User: The target is a DUF2267 domain-containing protein from Candidatus Saccharibacteria.

Target sequence: MFELDDKFFEEIGLNAMPQNEKESFKNHVQEEIQVRVGERISDGMTIEKMQEFENIIDNVPGAVDGWLNQNVPNYRSDEIFNALKQQNQTADEESILSEYAAMKWLSINRPDFTQVIATVMDEVKRELRTNAGKILG

Starting minibinder: SKEEIIQEITELILEIIAAVKEIRRNGGNDEEGVEKLRKLKEELRRVIIEAMKEGDEDLRPLIKAAKKVLFPAILFLLERKRQ

Backbone model:
């Protein structure tokens, strides 16, 4: 979903963190961001919509094809779909379709998804920067 | 019963949180952990539906909390597929 690089550590004042600790810390921060994003995106979402998304993610037989044909009928001409195939030339088509359908599902059902990520990232950065001295201590 | 639903949802929430942490710790080749997480989220979804059918207002905060665990688990599995 997102990567936390050396620039991220500089922005929050943790660039001095030992490299072996940075990886474990990065994993914890990614988990926190992912949880916060998922919680906000789930707000107001019906269980039926969540099940629809689950079936796409789990590649339940017929779910991806059925959903795409109903909701994105011209997907094979979509630039995003074709770019995804180019990036993943060794992956089977079913996996590519499932990932594509999941991203389209998010864009249709939560078009604010990218903004929610940005907002959560800013919040977490502020919290971490405020506490950088304690974290390094 | 209401008490059974509360206990089951609470246990599933904790198990899902633990399963995600275990998968992250093991890195890219935890297919057993991924399958376990997939089954846990399916089970959590089923119990959420059961709780909604119960219609008890006291369950509403728990149902909301469970959805806030369920959806991040779904997103985690999507992110893992992309890796």
């Amino acid at each position: 979903m997102f990567e936390l690089d050396d620039k991220f550590f500089e922005e929050i004042g943790l660039n001095a963190m030992p490299q072996n600790e940075k990886e474990s810390f990065k994993n914890h921060v990614q988990e926190e961001i992912q949880v916060r994003v998922g919680e906000r995106i789930s707000d107001g979402m019906t269980i039926e919509k969540m099940q629809e998304f689950e079936n796409i993610i789990d590649n339940v037989p017929g779910a991806v094809d059925g959903w795409l044909n109903q909701n994105v009928p011209n997907y094979r001409s979509d630039e995003i779909f074709n770019a995804l195939k180019q990036q993943n030339q060794t992956a089977d088509e079913e996996s590519i379709l499932s990932e594509y359908a999941a991203m389209k599902w998010l864009s249709i059902n939560r078009p604010d998804f990218t903004q929610v990520i940005a907002t959560v990232m800013d919040e977490v950065k502020r919290e971490l920067r405020t506490n950088a001295g304690k974290i390094l201590g | 019963s209401k008490e059974e639903i509360i206990q089951e949802i609470t246990e599933l929430i904790l198990e899902i949180i633990a399963a995600v942490k275990e998968i992250r710790r093991n890195g890219g080749n935890d297919e057993e952990g991924v399958e376990k997480l997939r089954k846990l989220k399916e089970e959590l979804r089923r119990v959420i539906i059961e709780a909604m059918k119960e219609g008890d207002e006291d369950l509403r905060p728990l149902i909301k909390a469970a959805k806030k665990v369920l959806f991040p688990a779904i997103l985690f599995l999507l992110e893992r597929k992309r890796q």

Expert: Every structure and effect described here is a computed prediction, and none rests on a binding measurement.

User: In binder helix 3, Lys68 lies against target Glu39, and Glu79 touches target Met1 and hydrogen-bonds to its backbone. What do p.Lys68Ala and p.Glu79Val do?

Expert: Together they are predicted to impair binding severely. The binder cannot be placed reliably, so its new contacts are unknown. Removing a positive charge beside an acid may matter, as may losing the hydrogen bond.

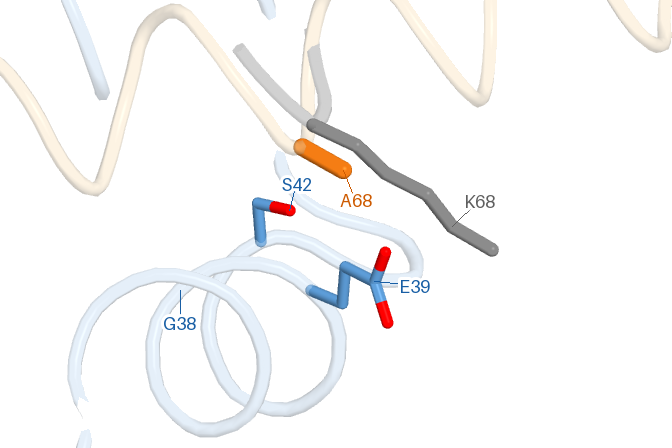
The p.Lys68Ala site near target Gly38, Glu39 and Ser42, with the old side chain gray, the new one orange and target residues blue. The close-ups each come from a single predicted structure, whose polar contacts are dashed; the discussion ignores those that don't recur across predictions.

User: Binder Lys21, in helix 1, rests against target Glu31. What about p.Lys21Arg?

Expert: Predicted affinity increases greatly, making this the best design so far. Arg21 keeps the contact and adds a salt bridge to Glu31, probably because its longer side chain and broad charged tip reach the carboxylate more easily. Binder Leu70 also meets target Met50.

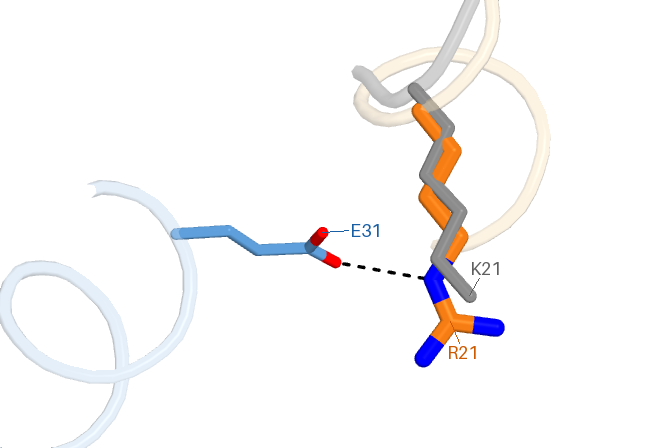
The p.Lys21Arg edit beside target Glu31.

User: The binder's N-terminal Ser1 has no steady target contact, and Phe76 in helix 3 grazes target Gln34. How do p.Ser1Gly and p.Phe76Ala fare?

Expert: This is a much poorer predicted binder, with no dependable docked position. Such sparse contacts do not explain the loss. Phe76 might support the binder's own fold, but the edits are not tested separately.

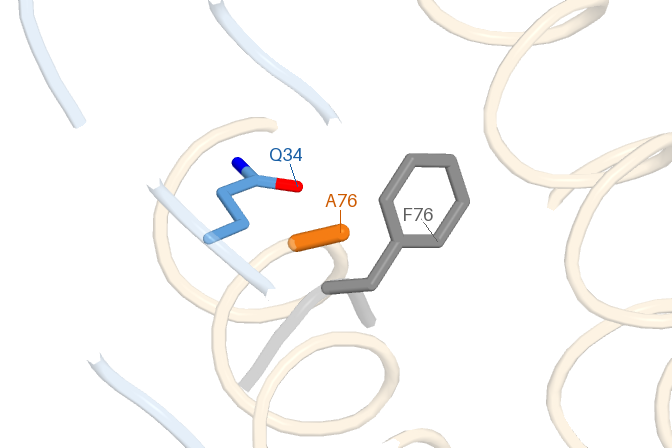
The p.Phe76Ala edit near target Gln34.

User: Binder Arg45, in helix 2, touches target Ile47 and Gln51 and forms a salt bridge with Glu54. Binder Lys81, in helix 3, hydrogen-bonds to target Ser98 and the Ile57 backbone. What follows from p.Arg45Gln and p.Lys81Arg?

Expert: Predicted affinity decreases sharply, and the complex's arrangement becomes uncertain. Neutral glutamine cannot form the salt bridge, a plausible cause, though the bulkier arginine could contribute.

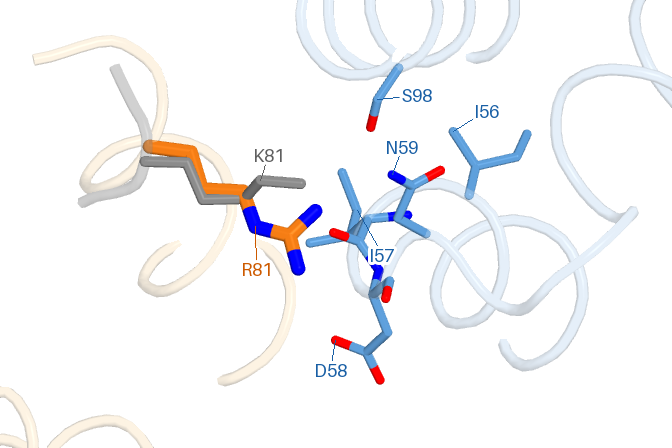
The p.Lys81Arg edit overlaid on the earlier design's pose, near target Ile57, Asp58 and Ser98.

User: Binder Arg24, in helix 1, touches target Glu31 and hydrogen-bonds to Gln34, while Pro72 in helix 3 sits against target Gly38. What about p.Arg24Asp with p.Pro72Lys?

Expert: The pair is predicted to impair binding greatly. Asp24 puts a negative charge near target Glu31, binder Arg21 loses its salt bridge there, and Lys72 only brushes target Val35. Repulsion is a likely factor, and lysine may also fit poorly in proline's place.

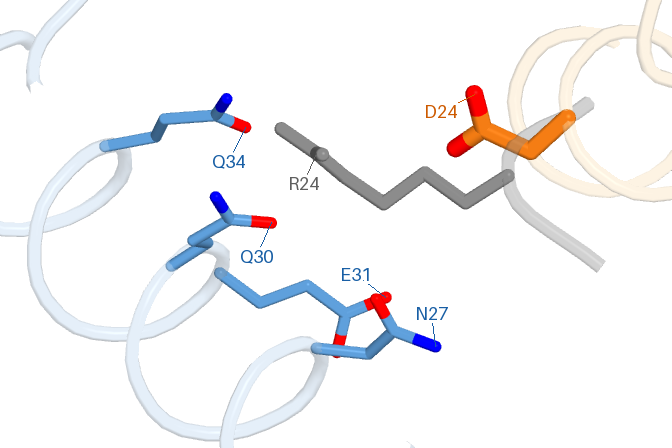
The p.Arg24Asp edit near target Asn27, Glu31 and Gln34.

User: In binder helix 3, Lys67 lies along target Met50 and hydrogen-bonds to the Met45 backbone. How does p.Lys67Met do?

Expert: It gives a far poorer predicted binder, without a trustworthy pose. Methionine is similarly long but lacks the amino group, which suggests that the backbone hydrogen bond or the charge matters.

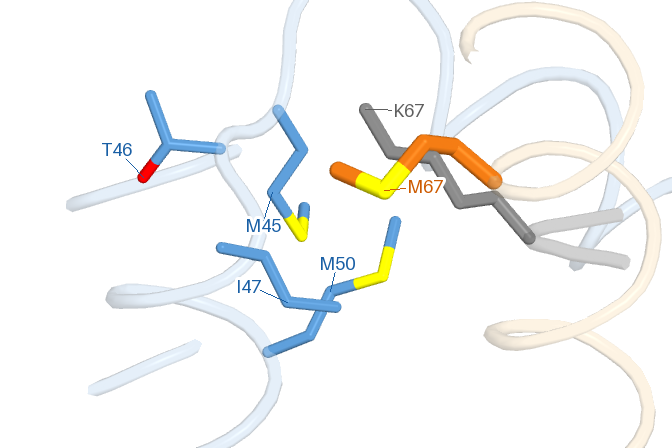
The p.Lys67Met edit near target Met45, Thr46, Ile47 and Met50.

User: Binder Glu42, in helix 2, sits near the like charges of target Glu54 and Asp58, and binder Phe76 grazes target Gln34. What happens with p.Glu42Pro and p.Phe76Leu?

Expert: Predicted affinity decreases steeply, and no reliable complex emerges. Proline may disrupt helix 2, outweighing any relief from repulsion, but losing the aromatic ring could also be responsible.

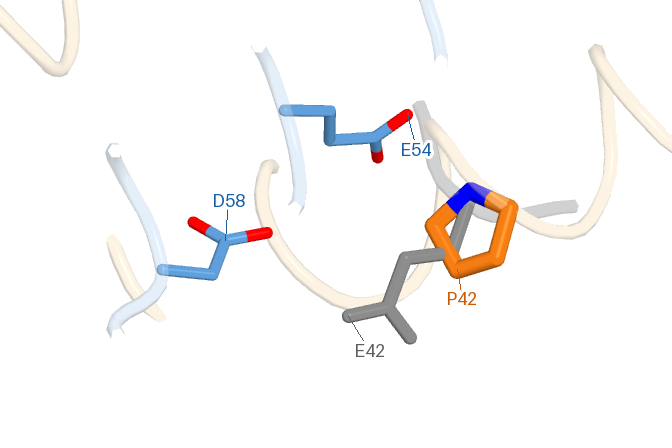
The p.Glu42Pro edit opposite target Glu54 and Asp58.

User: Binder Val20, in helix 1, has no steady target contact. Binder Phe71, in helix 3, nestles among target Gly38, Ile41, Ser42, Met45, Met50, Phe53 and Trp105. What about p.Val20Gln and p.Phe71Met?

Expert: They are predicted to improve binding, and both carry into the best design so far. Gln20 stays off the target, while Met71 keeps the ring's partners. Binder Arg24 gains a salt bridge to target Glu31, and binder Pro72 and Leu75 reach target Val35 and Ile41, respectively. Flexible methionine may let the helix settle better, though neither edit is isolated.

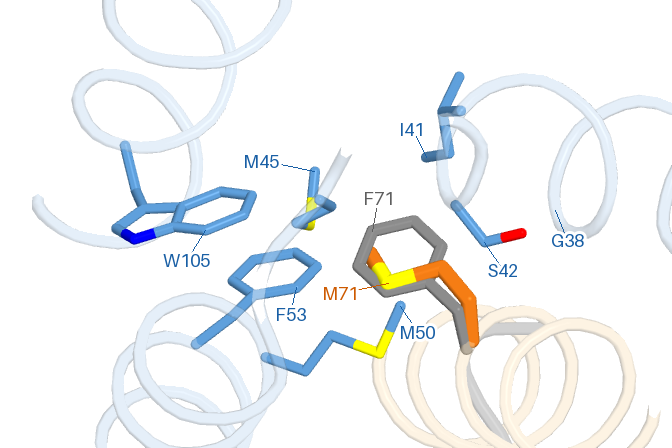
The p.Phe71Met edit among target Ile41, Met45, Met50, Phe53 and Trp105.

User: Binder Lys41, in helix 2, forms salt bridges with target Glu54 and Asp58, and binder Lys68 touches target Glu39. What do p.Lys41Val and p.Lys68Glu do?

Expert: The result is a much poorer predicted binder. Val41 touches Glu54 without either bridge, Glu68 only skims target Glu39 and Ser42, and binder Arg24 loses its bridge to target Glu31. Both edits remove positive charge facing acids, which probably explains the loss.

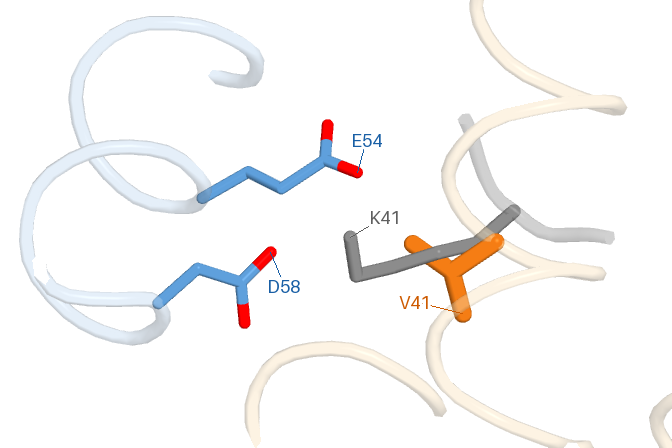
The p.Lys41Val edit near target Glu54 and Asp58.

User: Binder Arg45 still bridges to target Glu54, and binder Lys81 hydrogen-bonds to target Ser98 and the Ile57 backbone. How do p.Arg45Gln and p.Lys81Arg fare now that Gln20 and Met71 are present?

Expert: Again they are predicted to impair binding severely. This time the contacts can be read: Arg81 preserves lysine's interactions, while Gln45 keeps target Ile47 and Gln51 but offers Glu54 a hydrogen bond instead of a salt bridge. That points toward the lost charge without proving it.

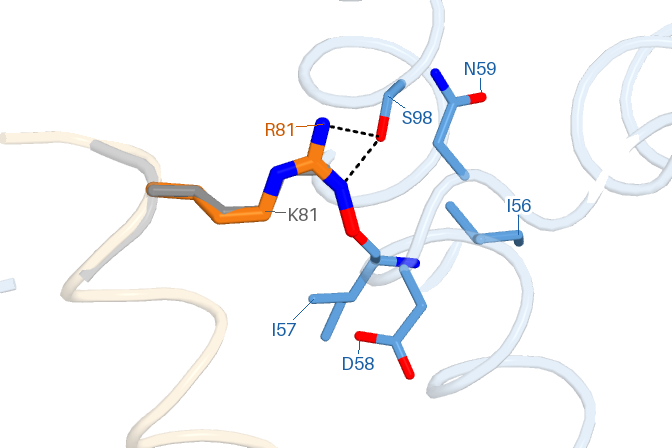
The p.Lys81Arg edit near target Ile57, Asp58 and Ser98.

User: Binder Gly28, in a loop, has no steady target contact, and Ile74 in helix 3 lies against target Phe53, Glu54 and Ile57. What about p.Gly28Asn with p.Ile74Leu?

Expert: Predicted affinity increases, so this becomes the best design so far. Asn28 stays clear of the target, and Leu74 keeps the same partners. Binder Leu75, Leu78 and Glu79 gain contacts with target Leu106, Phe53 and Met1, respectively. Leucine's shape may seat helix 3 more snugly, although the loop edit could help too.

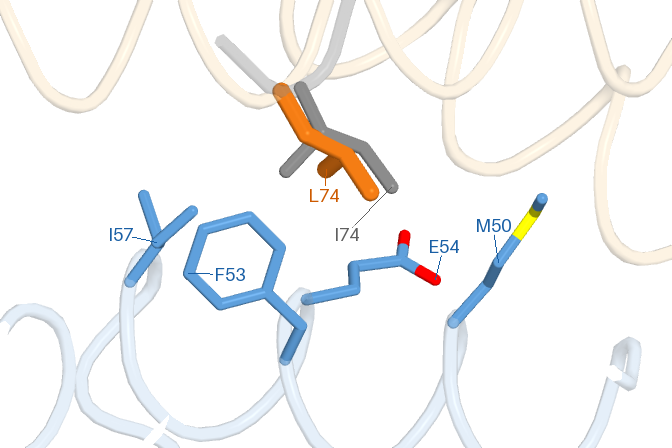
The p.Ile74Leu edit near target Met50, Phe53, Glu54 and Ile57.

User: Binder Phe76 touches target Gln34. Binder Lys81 now lies against target Ile57 and Glu99, still bonding to the Ile57 backbone. What comes of p.Phe76Ile and p.Lys81Thr?

Expert: This design is a far poorer predicted binder, and its placement is unresolved. Threonine is probably too short for lysine's hydrogen bond, and both new residues branch near the backbone, which helices tend to disfavor.

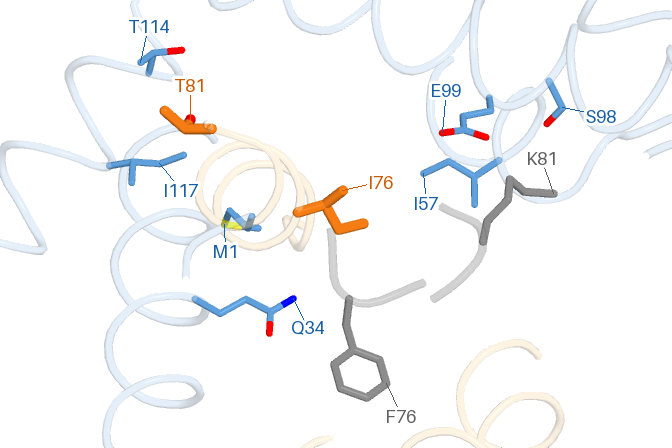
The p.Lys81Thr and p.Phe76Ile edits overlaid on the earlier design's pose, near target Gln34, Ile57, Ser98 and Glu99.

User: Binder Leu74 contacts target Phe53, Glu54 and Ile57, and binder Glu79 hydrogen-bonds to the target's Met1 backbone. What about p.Leu74Phe and p.Glu79Ile?

Expert: A large decrease in predicted affinity follows, with no credible pose. The ring may crowd its site, and isoleucine's side chain cannot hydrogen-bond. Either could be responsible.

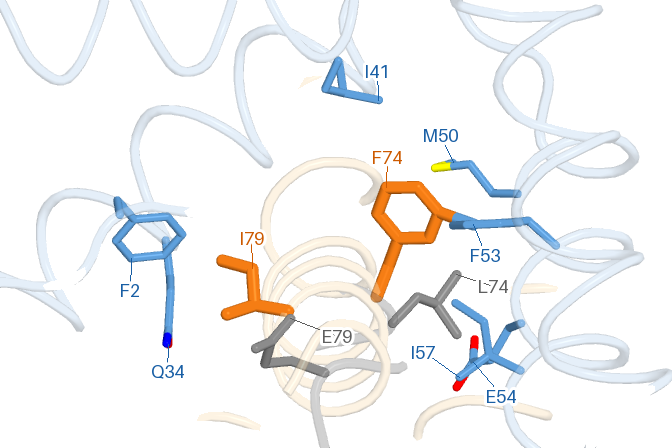
The p.Leu74Phe and p.Glu79Ile edits, with target Phe2, Gln34, Phe53, Glu54 and Ile57.

User: Binder Lys41 forms salt bridges with target Glu54 and Asp58, and Arg82 in helix 3 forms one with target Glu99. How do p.Lys41Tyr and p.Arg82His do?

Expert: They are predicted to impair binding greatly. Tyr41 hydrogen-bonds to Asp58 and His82 to Glu99, but the bridges disappear. Binder Leu74 also loses target Ile57, and binder Glu79 its backbone bond. Neutral hydrogen bonds seem a poor substitute for charge pairs here.

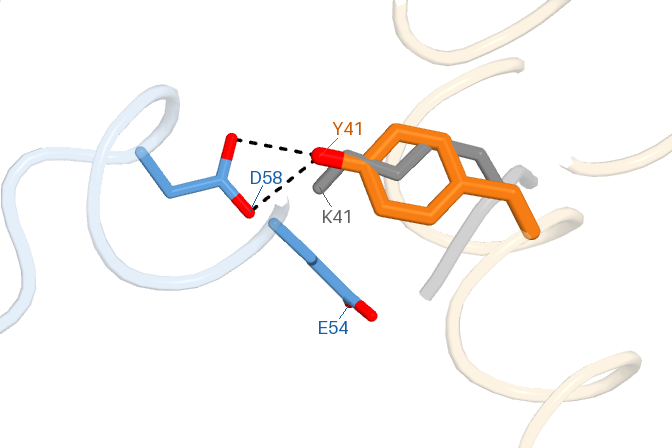
The p.Lys41Tyr edit near target Glu54 and Asp58.

User: Binder Lys81 touches target Ile57 and Glu99 and bonds to the Ile57 backbone. What does p.Lys81Leu do alone?

Expert: Predicted affinity decreases sharply, and the binder has no well-defined position. Leucine can neither donate that hydrogen bond nor complement the nearby acid, so hydrophobic contact alone appears insufficient.

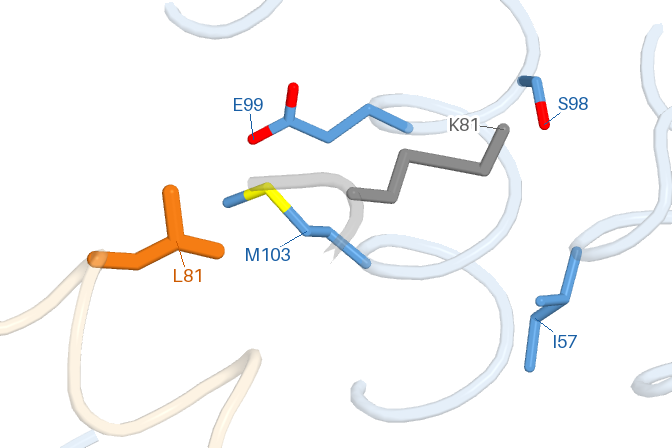
The p.Lys81Leu edit overlaid on the earlier design's pose, near target Ile57, Ser98, Glu99 and Met103.

User: Binder Lys67 touches target Met50 and bonds to the Met45 backbone. What about p.Lys67Val?

Expert: It makes a much poorer predicted binder. Val67 keeps Met50 but loses the hydrogen bond. Binder Met71 also loses target Trp105, and binder Leu78 loses target Phe53 and Ile57. Taken with the methionine variant, this suggests that lysine's amino group helps anchor helix 3.

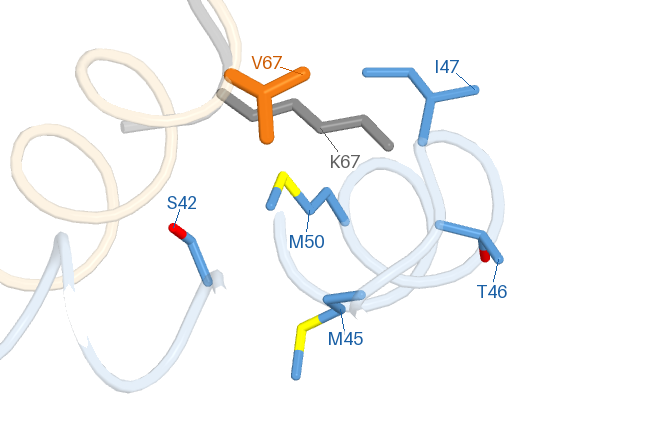
The p.Lys67Val edit near target Ser42, Met45 and Met50.

User: Binder Met52, in helix 2, touches target Ile47, and Leu78 in helix 3 meets target Phe53, Ile57 and Ala102. What happens with p.Met52Glu and p.Leu78Ile?

Expert: The combination is predicted to impair binding heavily. Glu52 still touches Ile47 but brings its charge near target Glu48, while Ile78 no longer reaches Ala102. Repulsion and looser packing may both contribute.

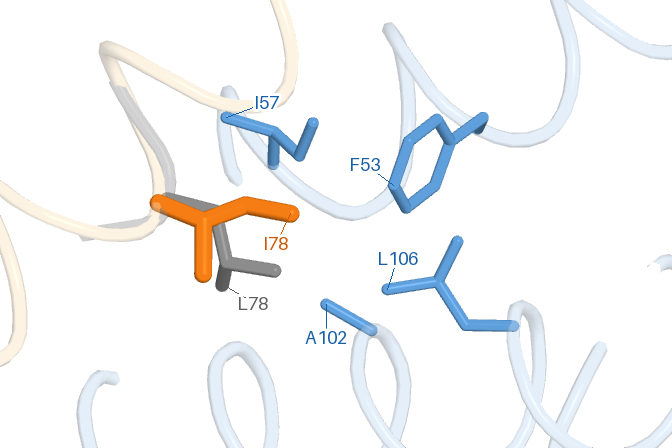
The p.Leu78Ile edit among target Phe53, Ile57, Ala102 and Leu106.

User: Binder Leu74 lies against target Phe53, Glu54 and Ile57. How does p.Leu74Val fare?

Expert: Predicted affinity decreases greatly. Val74 keeps Phe53 and Glu54 but misses Ile57, and binder Met71 loses target Trp105. Valine is probably too short for a space that leucine and isoleucine both span.

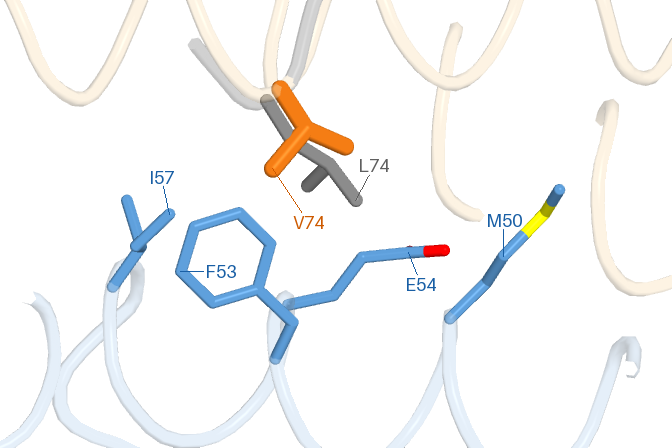
The p.Leu74Val edit near target Phe53, Glu54 and Ile57.

User: Binder Met71 fills the pocket around target Ile41, Met50 and Trp105, and binder Leu78 touches target Phe53, Ile57 and Ala102. What about p.Met71Phe and p.Leu78His?

Expert: Together they give a far poorer predicted binder that cannot be docked with confidence. Earlier designs accommodate Phe71, so polar histidine in a hydrophobic site is the likelier cause, though it is not tested alone.

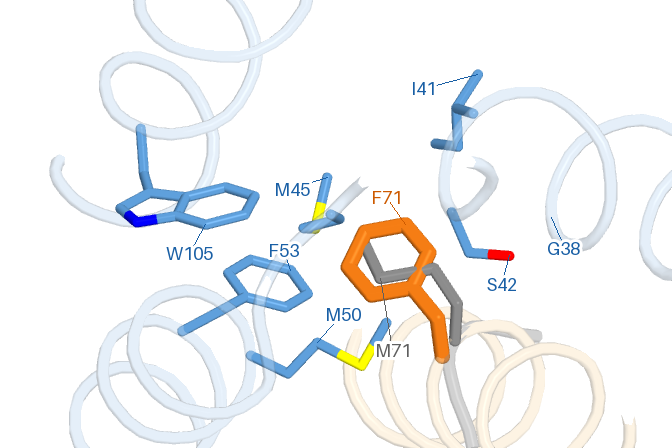
The p.Met71Phe edit among target Ile41, Met45, Met50, Phe53 and Trp105.

User: Which design is best overall, and what does this target want from a binder?

Expert: The best carries p.Val20Gln, p.Lys21Arg, p.Gly28Asn, p.Phe71Met and p.Ile74Leu. It is a far better predicted binder than the start, with a confidently modelled interface.

Final sequence: SKEEIIQEITELILEIIAAQREIRRNGNNDEEGVEKLRKLKEELRRVIIEAMKEGDEDLRPLIKAAKKVLMPALLFLLERKRQ

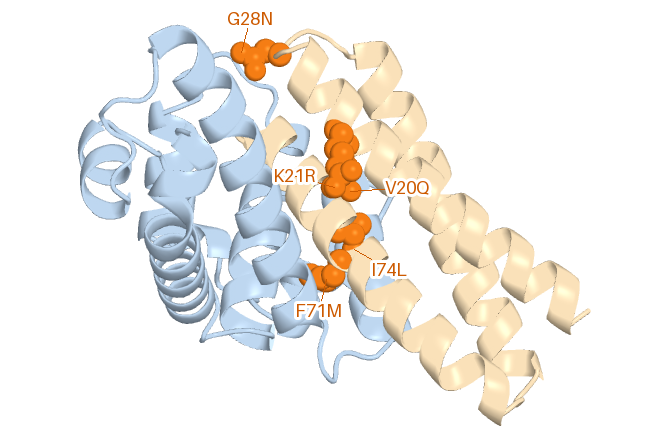
The whole final complex, with the target pale blue, the binder pale orange and side chains that differ from the start as orange spheres.

The predictions favor a hydrophobic face on binder helix 3. Met71 fills the pocket lined by target Ile41, Met45, Met50, Phe53 and Trp105, while binder Leu74, Leu75 and Leu78 gather around target Phe53. Position 74 appears to need a medium aliphatic side chain that reaches target Ile57. On binder helix 2, Ile48, Ile49 and Met52 cover target Ile47.

Around this core, the predictions favor positive charges facing the target's acids: binder Arg21 and Arg24 at Glu31, binder Arg38, Lys41 and Arg45 at Glu54 and Asp58, and binder Arg82 at Glu99. Binder positions 67 and 81 do best with lysine, which hydrogen-bonds to the target backbone at Met45 and Ile57.

They disfavor hydrophobic replacements for those lysines and valine at binder position 74. Less certainly, because the edits come in pairs, they argue against giving up salt bridges, adding acids near target Glu31, Glu39 or Glu48, putting proline inside helix 2, and replacing binder Phe76, Leu78 or Glu79.